Our target is a nucleotidyl transferase domain protein from Cyanobacteriota, and the sequence we work with may be only one domain of it. Proteins of this family transfer nucleotides onto other molecules. Here is the chain.

Target sequence: MSHSPKSLPILQQITEKQSQIEELCQRNQVARLELFGSATSNRFSETASDVDFLVEFAINTPHGAADRFFGLKQGLSELLGYTIDLVEIQTIKNPYFLEAIAPQRLQIYGT

Where on it does the binder sit? Mostly on the helices near the start of the chain, from Pro5 through Leu8, Leu11, Gln12, Thr15 and Gln18 to Glu23, and on the strand at the very end, Leu106 to Tyr109. So the surface is mixed: greasy at Leu8, Leu11 and Leu106, polar at Gln12, Thr15 and Gln18, with exposed strand backbone at Gln107 and Ile108.

The binder is a nanobody, a single antibody domain that usually grips with three loops, CDR1, CDR2 and CDR3. We number it straight along the chain, not by an antibody scheme.

Starting binder: EVQLVESGGGVVQPGGSLRLSCVASRILSELKITAWYRQTPGNQRDWLATITYDGDSIYADSVKGRFTVSRDNAKNTVYLQMNSLRPEDTALYYCRDLRTGYWGQGTLVTVSS

Co-folded model of the target and the binder:
Amino acid sequence: MSHSPKSLPILQQITEKQSQIEELCQRNQVARLELFGSATSNRFSETASDVDFLVEFAINTPHGAADRFFGLKQGLSELLGYTIDLVEIQTIKNPYFLEAIAPQRLQIYGT
Amino acid sequence: EVQLVESGGGVVQPGGSLRLSCVASRILSELKITAWYRQTPGNQRDWLATITYDGDSIYADSVKGRFTVSRDNAKNTVYLQMNSLRPEDTALYYCRDLRTGYWGQGTLVTVSS
Repeated sequence: MSHSPKSLPILQQITEKQSQIEELCQRNQVARLELFGSATSNRFSETASDVDFLVEFAINTPHGAADRFFGLKQGLSELLGYTIDLVEIQTIKNPYFLEAIAPQRLQIYGT
Repeated sequence: EVQLVESGGGVVQPGGSLRLSCVASRILSELKITAWYRQTPGNQRDWLATITYDGDSIYADSVKGRFTVSRDNAKNTVYLQMNSLRPEDTALYYCRDLRTGYWGQGTLVTVSS
């Protein structure tokens, strides 16, 4: 069985479009954006359709919050061609969830 | 804490070859997913290649067949072998560790006769 380059489809899209992702993040007041879940596997299947992102916004106020969230989610979906599950890190109440995904997280934007 | 250091750049004639190295100088016994980019003045960085810990690799169409990315996990090093170089390949070359999001400082490649 040959090893197909298609085993990394989401990583290819993200790395190719790094500059466009950065512009999208800046436009939506994003401080950090991370990829997690199955899309971070170095064996990611070409059939996987959900792409999970963790986001931290630079602005925490309720005003404009929905616009920032929806704008980022829709923008990532349009740019990458996948269904996006976007999770805001400050809404996560379960500290064990954050610990469990820590080995999977890839830093796409911010530091 | 991650420091990425690119090396191997230089001046080479068209048709020549260079091998670039990207070394993680610290904690990254786990240099898991590494990508190479290049940048010319006035332009955004262009993606070239990505390699995973297991050695799976993907390439931009513009360099496929001429560039090869590889890794040596014992040295925590990723390489970019560049063959059949053209003047259009003249650029500042960066590696990036996708685990941490850090970029290296860049190494200059000049292809000129």

How does it hold on? In CDR1, Ile33 packs against the target's Leu11 and Leu106. In CDR2, Ile58 covers Leu8 and Gln12, while Thr50 hydrogen-bonds to Thr15. In CDR3, the side chain of Arg96 hydrogen-bonds to Gln18 and to the backbone of Gln107 and Ile108; Leu98 packs on Thr15 and pairs backbone to backbone with Gln107; Arg99 meets Pro103. The framework helps too, with Tyr37, Gln44 and Trp47 reaching Thr15, Gln18, Ser19, Glu23 and their neighbors.

Keep one caution in mind throughout: every structure and every outcome here is computed by a prediction model, and nobody has tested any of it at the bench. In each round a mutation is made to the best design so far, which we call the reference, and is compared with it.

Quick question to begin: does valine in place of Ile33, in CDR1, make the binder bind the target better? No, predicted binding stays about the same, and the reference is unchanged. Ile33 lies against the target's Leu11 and Leu106; valine keeps Leu106 but lets go of Leu11. Elsewhere, the binder's Trp103 comes to rest on Gln18. Valine is simply a slightly smaller greasy side chain, so it probably still suits this greasy spot, and the new tryptophan contact may make up for the one lost.

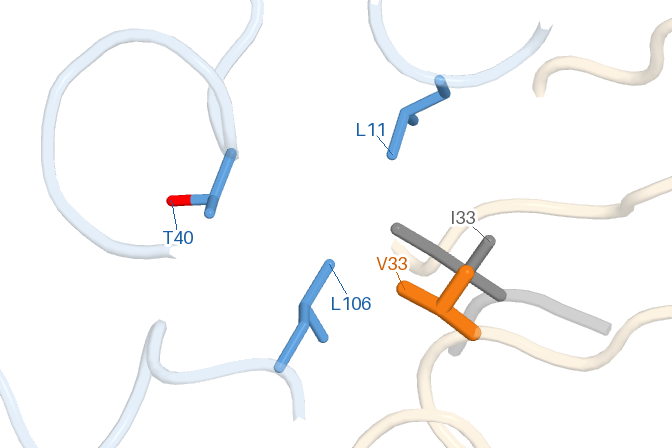
Valine in place of Ile33, with the old side chain in gray, the new one in orange, and the target's Leu11, Thr40 and Leu106 in blue. Dashes in these pictures mark polar contacts in a single prediction; only those that persist from model to model count as bonds in the text.

Would ordering glycine in place of Asp56, in CDR2, give us a better binder than the one we have? No, the model expects a far worse one, and the reference stays. Asp56 makes only a slight contact with the target's Leu8, yet with glycine the model can no longer place the binder reliably. So little contact doesn't account for so large a drop. Glycine has no side chain and leaves the backbone more flexible, so perhaps the loop loses its shape, but that is a guess.

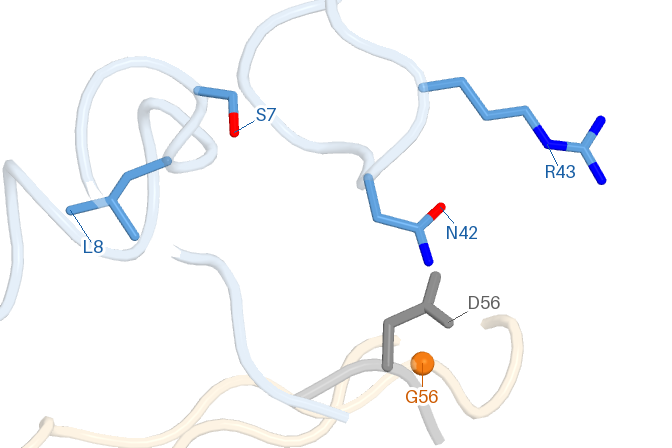
Glycine in place of Asp56, near the target's Ser7, Leu8, Asn42 and Arg43.

How would leucine in place of Tyr53, also in CDR2, change the interaction with the target? It likely wouldn't change it, by the model's estimate, and the reference carries on. Neither side chain has a lasting contact with the target, so there is little at this position to win or lose. Further away, Trp103 gains Gln18 and Leu98 gives up its packing on Thr15. Swapping a large aromatic for a smaller greasy residue seems to matter little where the target is hardly within reach.

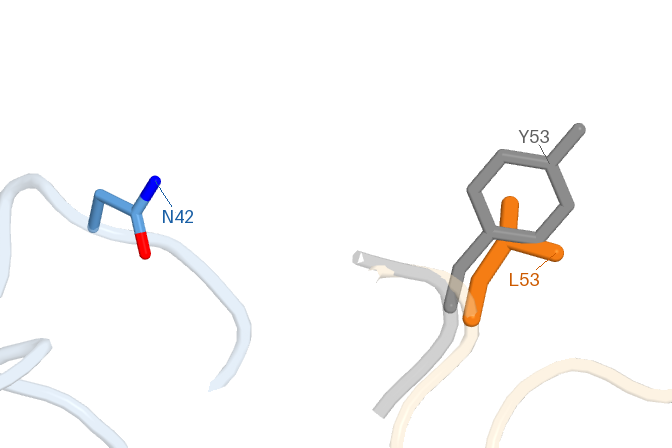
Leucine in place of Tyr53, with the target's Asn42 drawn nearby.

What would you expect if serine in place of Thr52, in CDR2, were applied to the binder and then tested against the target? Expect much weaker binding, says the prediction, so the reference is kept. Thr52 only brushes Leu8 and Leu11. Serine is the same side chain minus a methyl group, and with it the model finds no placement it trusts. Losing a little greasy surface is a small change, and the contacts don't explain why the effect is so large.

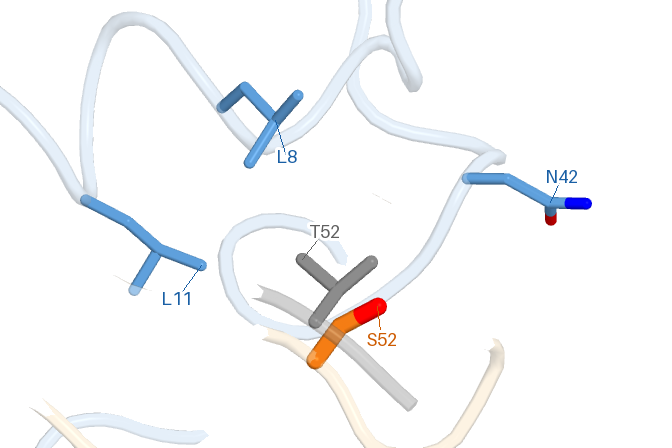
Serine in place of Thr52, beside the target's Leu8, Leu11 and Asn42.

Is tryptophan in place of Leu98, in the middle of CDR3, likely to make the binder stickier toward the target? No, it is predicted to be far less sticky, and the reference stands. Leu98 packs on Thr15 while its backbone pairs with the backbone of Gln107. With tryptophan, no dependable placement remains, so neither contact can be counted on. Tryptophan is the bulkiest side chain there is, and it may be more than this spot can hold.

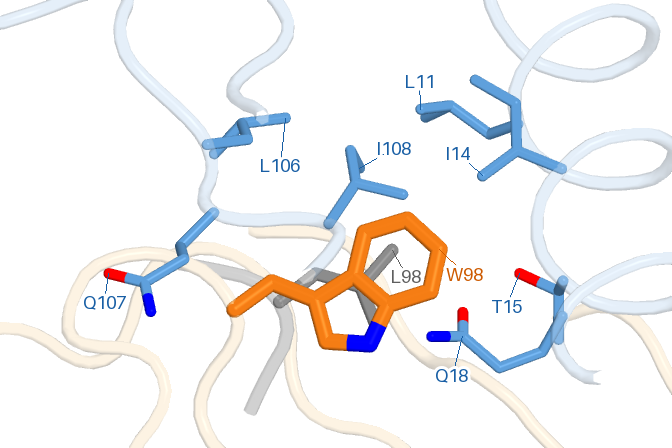
Tryptophan in place of Leu98, among the target's Leu11, Ile14, Thr15, Gln18, Leu106, Gln107 and Ile108.

Does asparagine in place of Lys32, in CDR1, make the binder bind the target better? Yes, predicted binding goes up, and this design becomes the reference. Look at position 32 itself, though, and you find no lasting contact with the target before or after. What changes is elsewhere: Arg99 now packs on Leu106, and Trp103 on Gln18. The mutation replaces a long, positively charged side chain with a shorter, neutral one. Any benefit is probably indirect, and the contacts don't show how it arises.

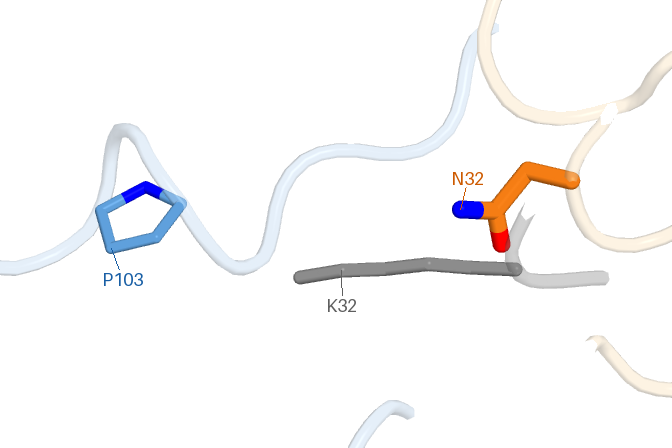
Asparagine in place of Lys32, with the target's Pro103 drawn.

Would ordering valine in place of Ile58, in CDR2, give us a better binder than this new reference? Yes, a far better one, according to the model, and it takes over as the reference. The surprise is how little moves. Isoleucine packs on Leu8 and Gln12, and so does valine; Arg99 even loses its packing on Leu106. Valine is a little smaller and still greasy, so it may simply fit better beside Leu8. The list of contacts, however, doesn't explain so large a gain.

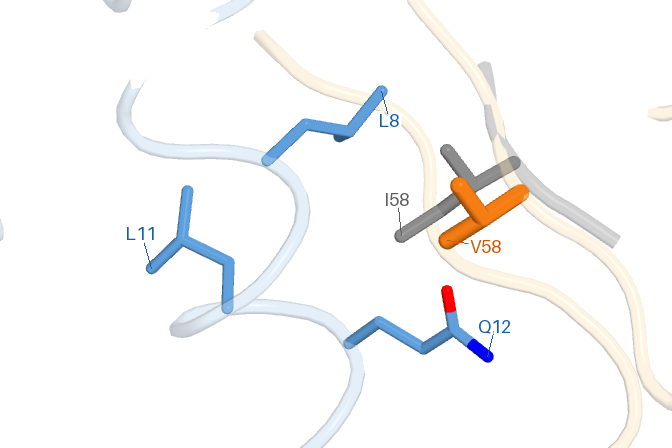
Valine in place of Ile58, against the target's Leu8, Leu11 and Gln12.

How would phenylalanine in place of Tyr53 change the interaction with the target? It likely wouldn't, the model says, and the reference remains. Here is position 53 again, this time keeping the aromatic ring and dropping only the hydroxyl. Tyrosine has no lasting contact with the target, and phenylalanine manages just a light touch on Met1. With no contact made by that hydroxyl, its removal plausibly costs nothing.

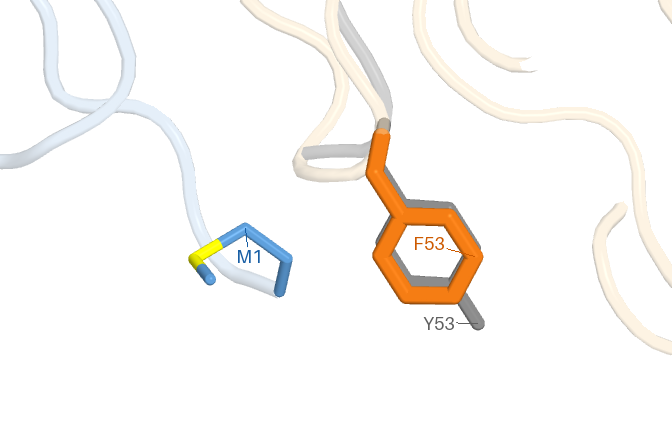
Phenylalanine in place of Tyr53, with the target's Met1.

What would you expect if phenylalanine in place of Thr52 were applied to the binder and then tested against the target? Expect roughly unchanged binding, by prediction, with the reference left as it is. Yet the contacts change a good deal. In the reference, Thr52 packs on His3; phenylalanine packs on Lys6, Ser7, Leu11 and Gln12 instead. Asn32 and Asp56 gain hydrogen bonds to Ser4 and Ser7, and Tyr53 packs on Ser4. In exchange, Trp47 loses its packing on Gln12 and its hydrogen bond to Thr15, and Val58 loses Leu8. A large aromatic ring covers more surface, but here the gains and losses seem to cancel.

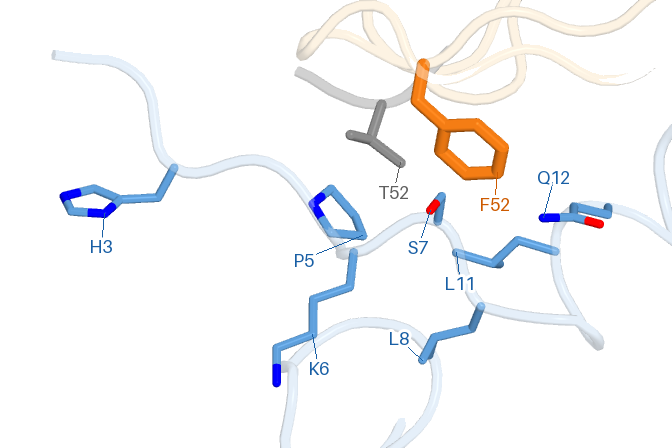
Phenylalanine in place of Thr52, with the target's His3, Pro5, Lys6, Ser7, Leu8, Leu11 and Gln12.

Is valine in place of Leu98 likely to make the binder stickier toward the target? No, likely far less sticky in the model's view, so the reference holds. In the current reference, Leu98 packs on both Thr15 and Leu106 and keeps its backbone pairing with Gln107. With valine, the model has no placement it can stand behind. Valine is greasy too, but shorter, so it may fail to fill the space that leucine occupies.

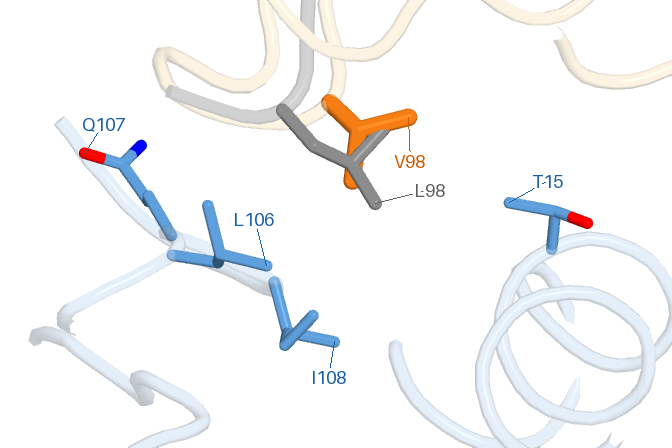
Valine in place of Leu98, beside the target's Thr15, Leu106, Gln107 and Ile108.

Does histidine in place of Val58 make the binder bind the target better? No, it is predicted to bind far worse, and the reference stays put. Val58 packs on Leu8 and Gln12. Histidine only grazes Gln12 and Glu16, and the whole binder shifts on the target. Leu98 picks up Leu11, but Gln44 loses its hydrogen bond to Glu23, and Trp47 loses both Gln12 and its hydrogen bond to Thr15. Histidine is a polar ring, probably a poor partner for greasy Leu8.

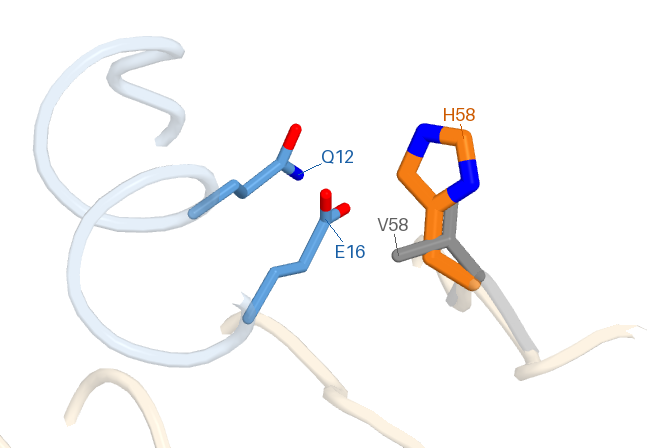
Histidine in place of Val58, with the old binder laid onto the new pose and the target's Gln12 and Glu16 drawn.

Would ordering glutamine in place of Leu98 give us a better binder than we have now? No, a far worse one is expected, and the reference is unchanged. This round is instructive because much survives: glutamine still packs on Thr15, and the backbone pairing with Gln107 is intact. What goes is the packing on Leu106. Glutamine's polar end is a weak match for that greasy leucine, which may be part of the cost.

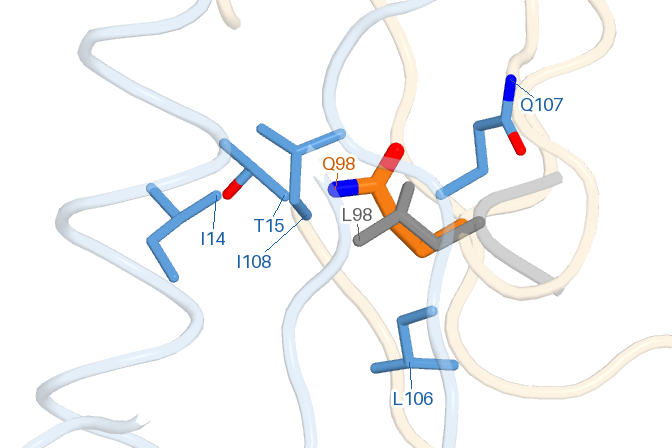
Glutamine in place of Leu98, among the target's Ile14, Thr15, Leu106, Gln107 and Ile108.

How would leucine in place of Arg96, in CDR3, change the interaction with the target? It would weaken it, the model predicts, and the reference is retained. The arginine side chain hydrogen-bonds to Gln18 and to the backbone of Gln107 and Ile108. Leucine merely skims Gln18. Leu98 does gain Ile108, but Trp47 loses its hydrogen bond to Thr15. A leucine side chain can't form hydrogen bonds, so this polar anchor is gone, which is the likely reason.

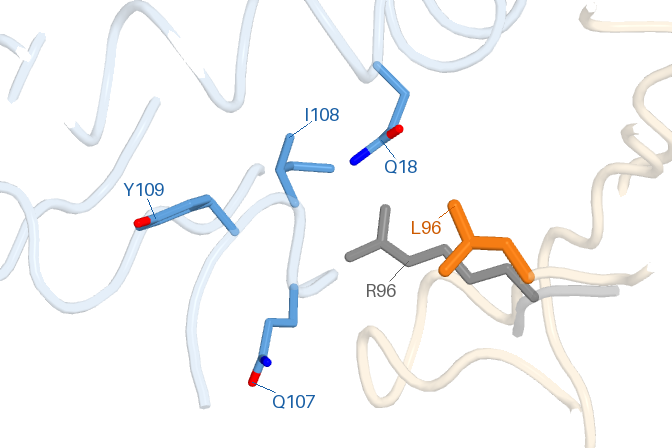
Leucine in place of Arg96, near the target's Gln18, Gln107, Ile108 and Tyr109.

What would you expect if phenylalanine in place of Ile33 were applied to the binder and then tested against the target? Expect far weaker binding, on the model's reckoning; the reference does not change. Ile33 now packs on His3, Leu11 and Leu106, and with phenylalanine no trustworthy placement is left. The ring is greasy, so greasiness alone isn't enough; it is also bigger, and probably too big for this spot.

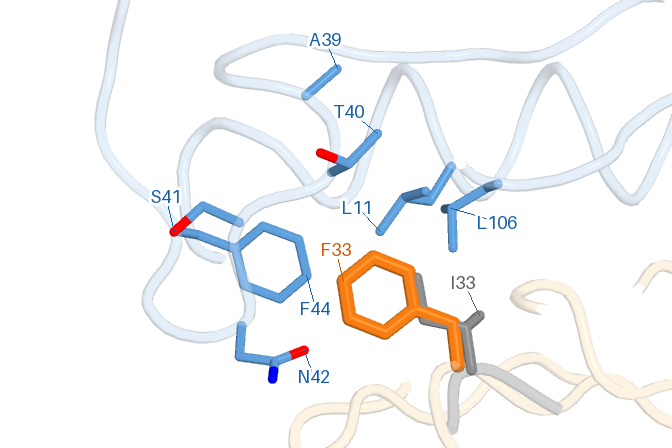
Phenylalanine in place of Ile33, with the target's Leu11, Ala39, Thr40, Ser41, Asn42, Phe44 and Leu106.

Is tyrosine in place of Leu98 likely to make the binder stickier toward the target? Yes, likely stickier, by prediction, and this design becomes the reference. Leucine packs on Thr15 and Leu106. Tyrosine keeps Thr15, gives up Leu106, and adds Gln18 and Ile108, along with a hydrogen bond to Gln18; the backbone pairing with Gln107 persists. There is a price: Arg96 now packs on Gln18 instead of hydrogen-bonding to it, and Trp47 loses its hydrogen bond to Thr15. Tyrosine joins an aromatic ring to a polar hydroxyl, which probably suits a patch that is itself part greasy, part polar.

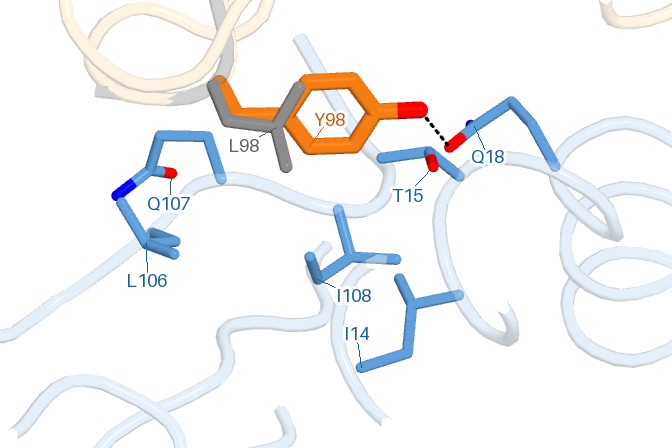
Tyrosine in place of Leu98, with the target's Ile14, Thr15, Gln18, Leu106, Gln107 and Ile108.

Does glutamine in place of Ala35, at the end of CDR1, make the binder bind the target better? No, the prediction is far worse binding, and the reference is kept. Ala35 is small and packs on Thr15. With glutamine, the model loses any reliable placement. A longer, polar side chain probably has no room where alanine sits so close to the target.

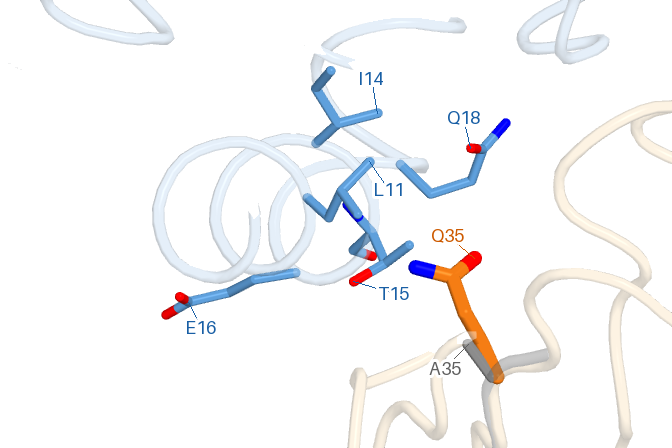
Glutamine in place of Ala35, with the variant laid onto the earlier design's pose and the target's Leu11, Ile14, Thr15, Glu16 and Gln18 drawn.

So which design comes out on top? The one with tyrosine at 98, which also carries asparagine at 32 and valine at 58. It is predicted to be far better than the starting binder, and the model is confident of its interface.

Final binder: EVQLVESGGGVVQPGGSLRLSCVASRILSELNITAWYRQTPGNQRDWLATITYDGDSVYADSVKGRFTVSRDNAKNTVYLQMNSLRPEDTALYYCRDYRTGYWGQGTLVTVSS

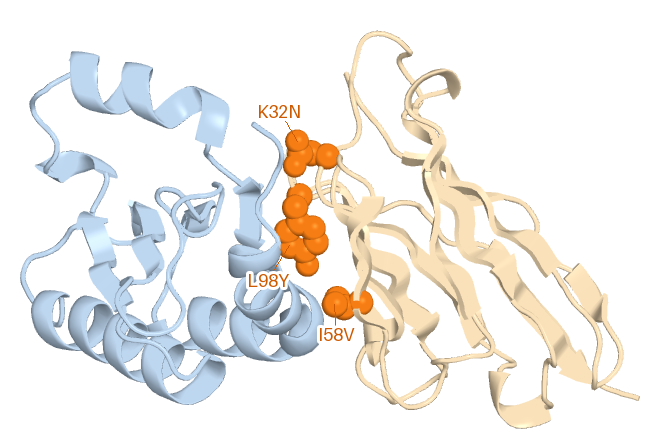
The whole final complex, with the target in pale blue, the binder in pale orange, and the side chains that differ from the start, Asn32, Val58 and Tyr98, as orange spheres.

What, then, does this target want from a binder? The predictions favor a compact greasy side chain at position 33, against Leu11 and Leu106: isoleucine or valine will do, phenylalanine will not. Position 58, over Leu8 and Gln12, also wants something small and greasy, with valine ahead of isoleucine and histidine a poor choice. Position 35 favors a small residue beside Thr15, and long polar glutamine is one to avoid.

Position 98 is the most demanding. Tyrosine does best and leucine serves, while tryptophan, valine and glutamine all fall far behind, so neither size nor greasiness alone settles it. Position 96 favors arginine, whose side chain reaches the strand's backbone; leucine gives that up. Tyr37, Gln44, Trp47 and Thr50 also hold the helices, but they are never varied here, so keeping them is only the cautious choice.

Some lessons stay open. Asparagine at 32 helps without touching the target. Serine at 52 and glycine at 56 are best avoided, though the contacts don't say why, and phenylalanine at 52 gains nothing overall. Position 53 tolerates leucine or phenylalanine, with no benefit from either.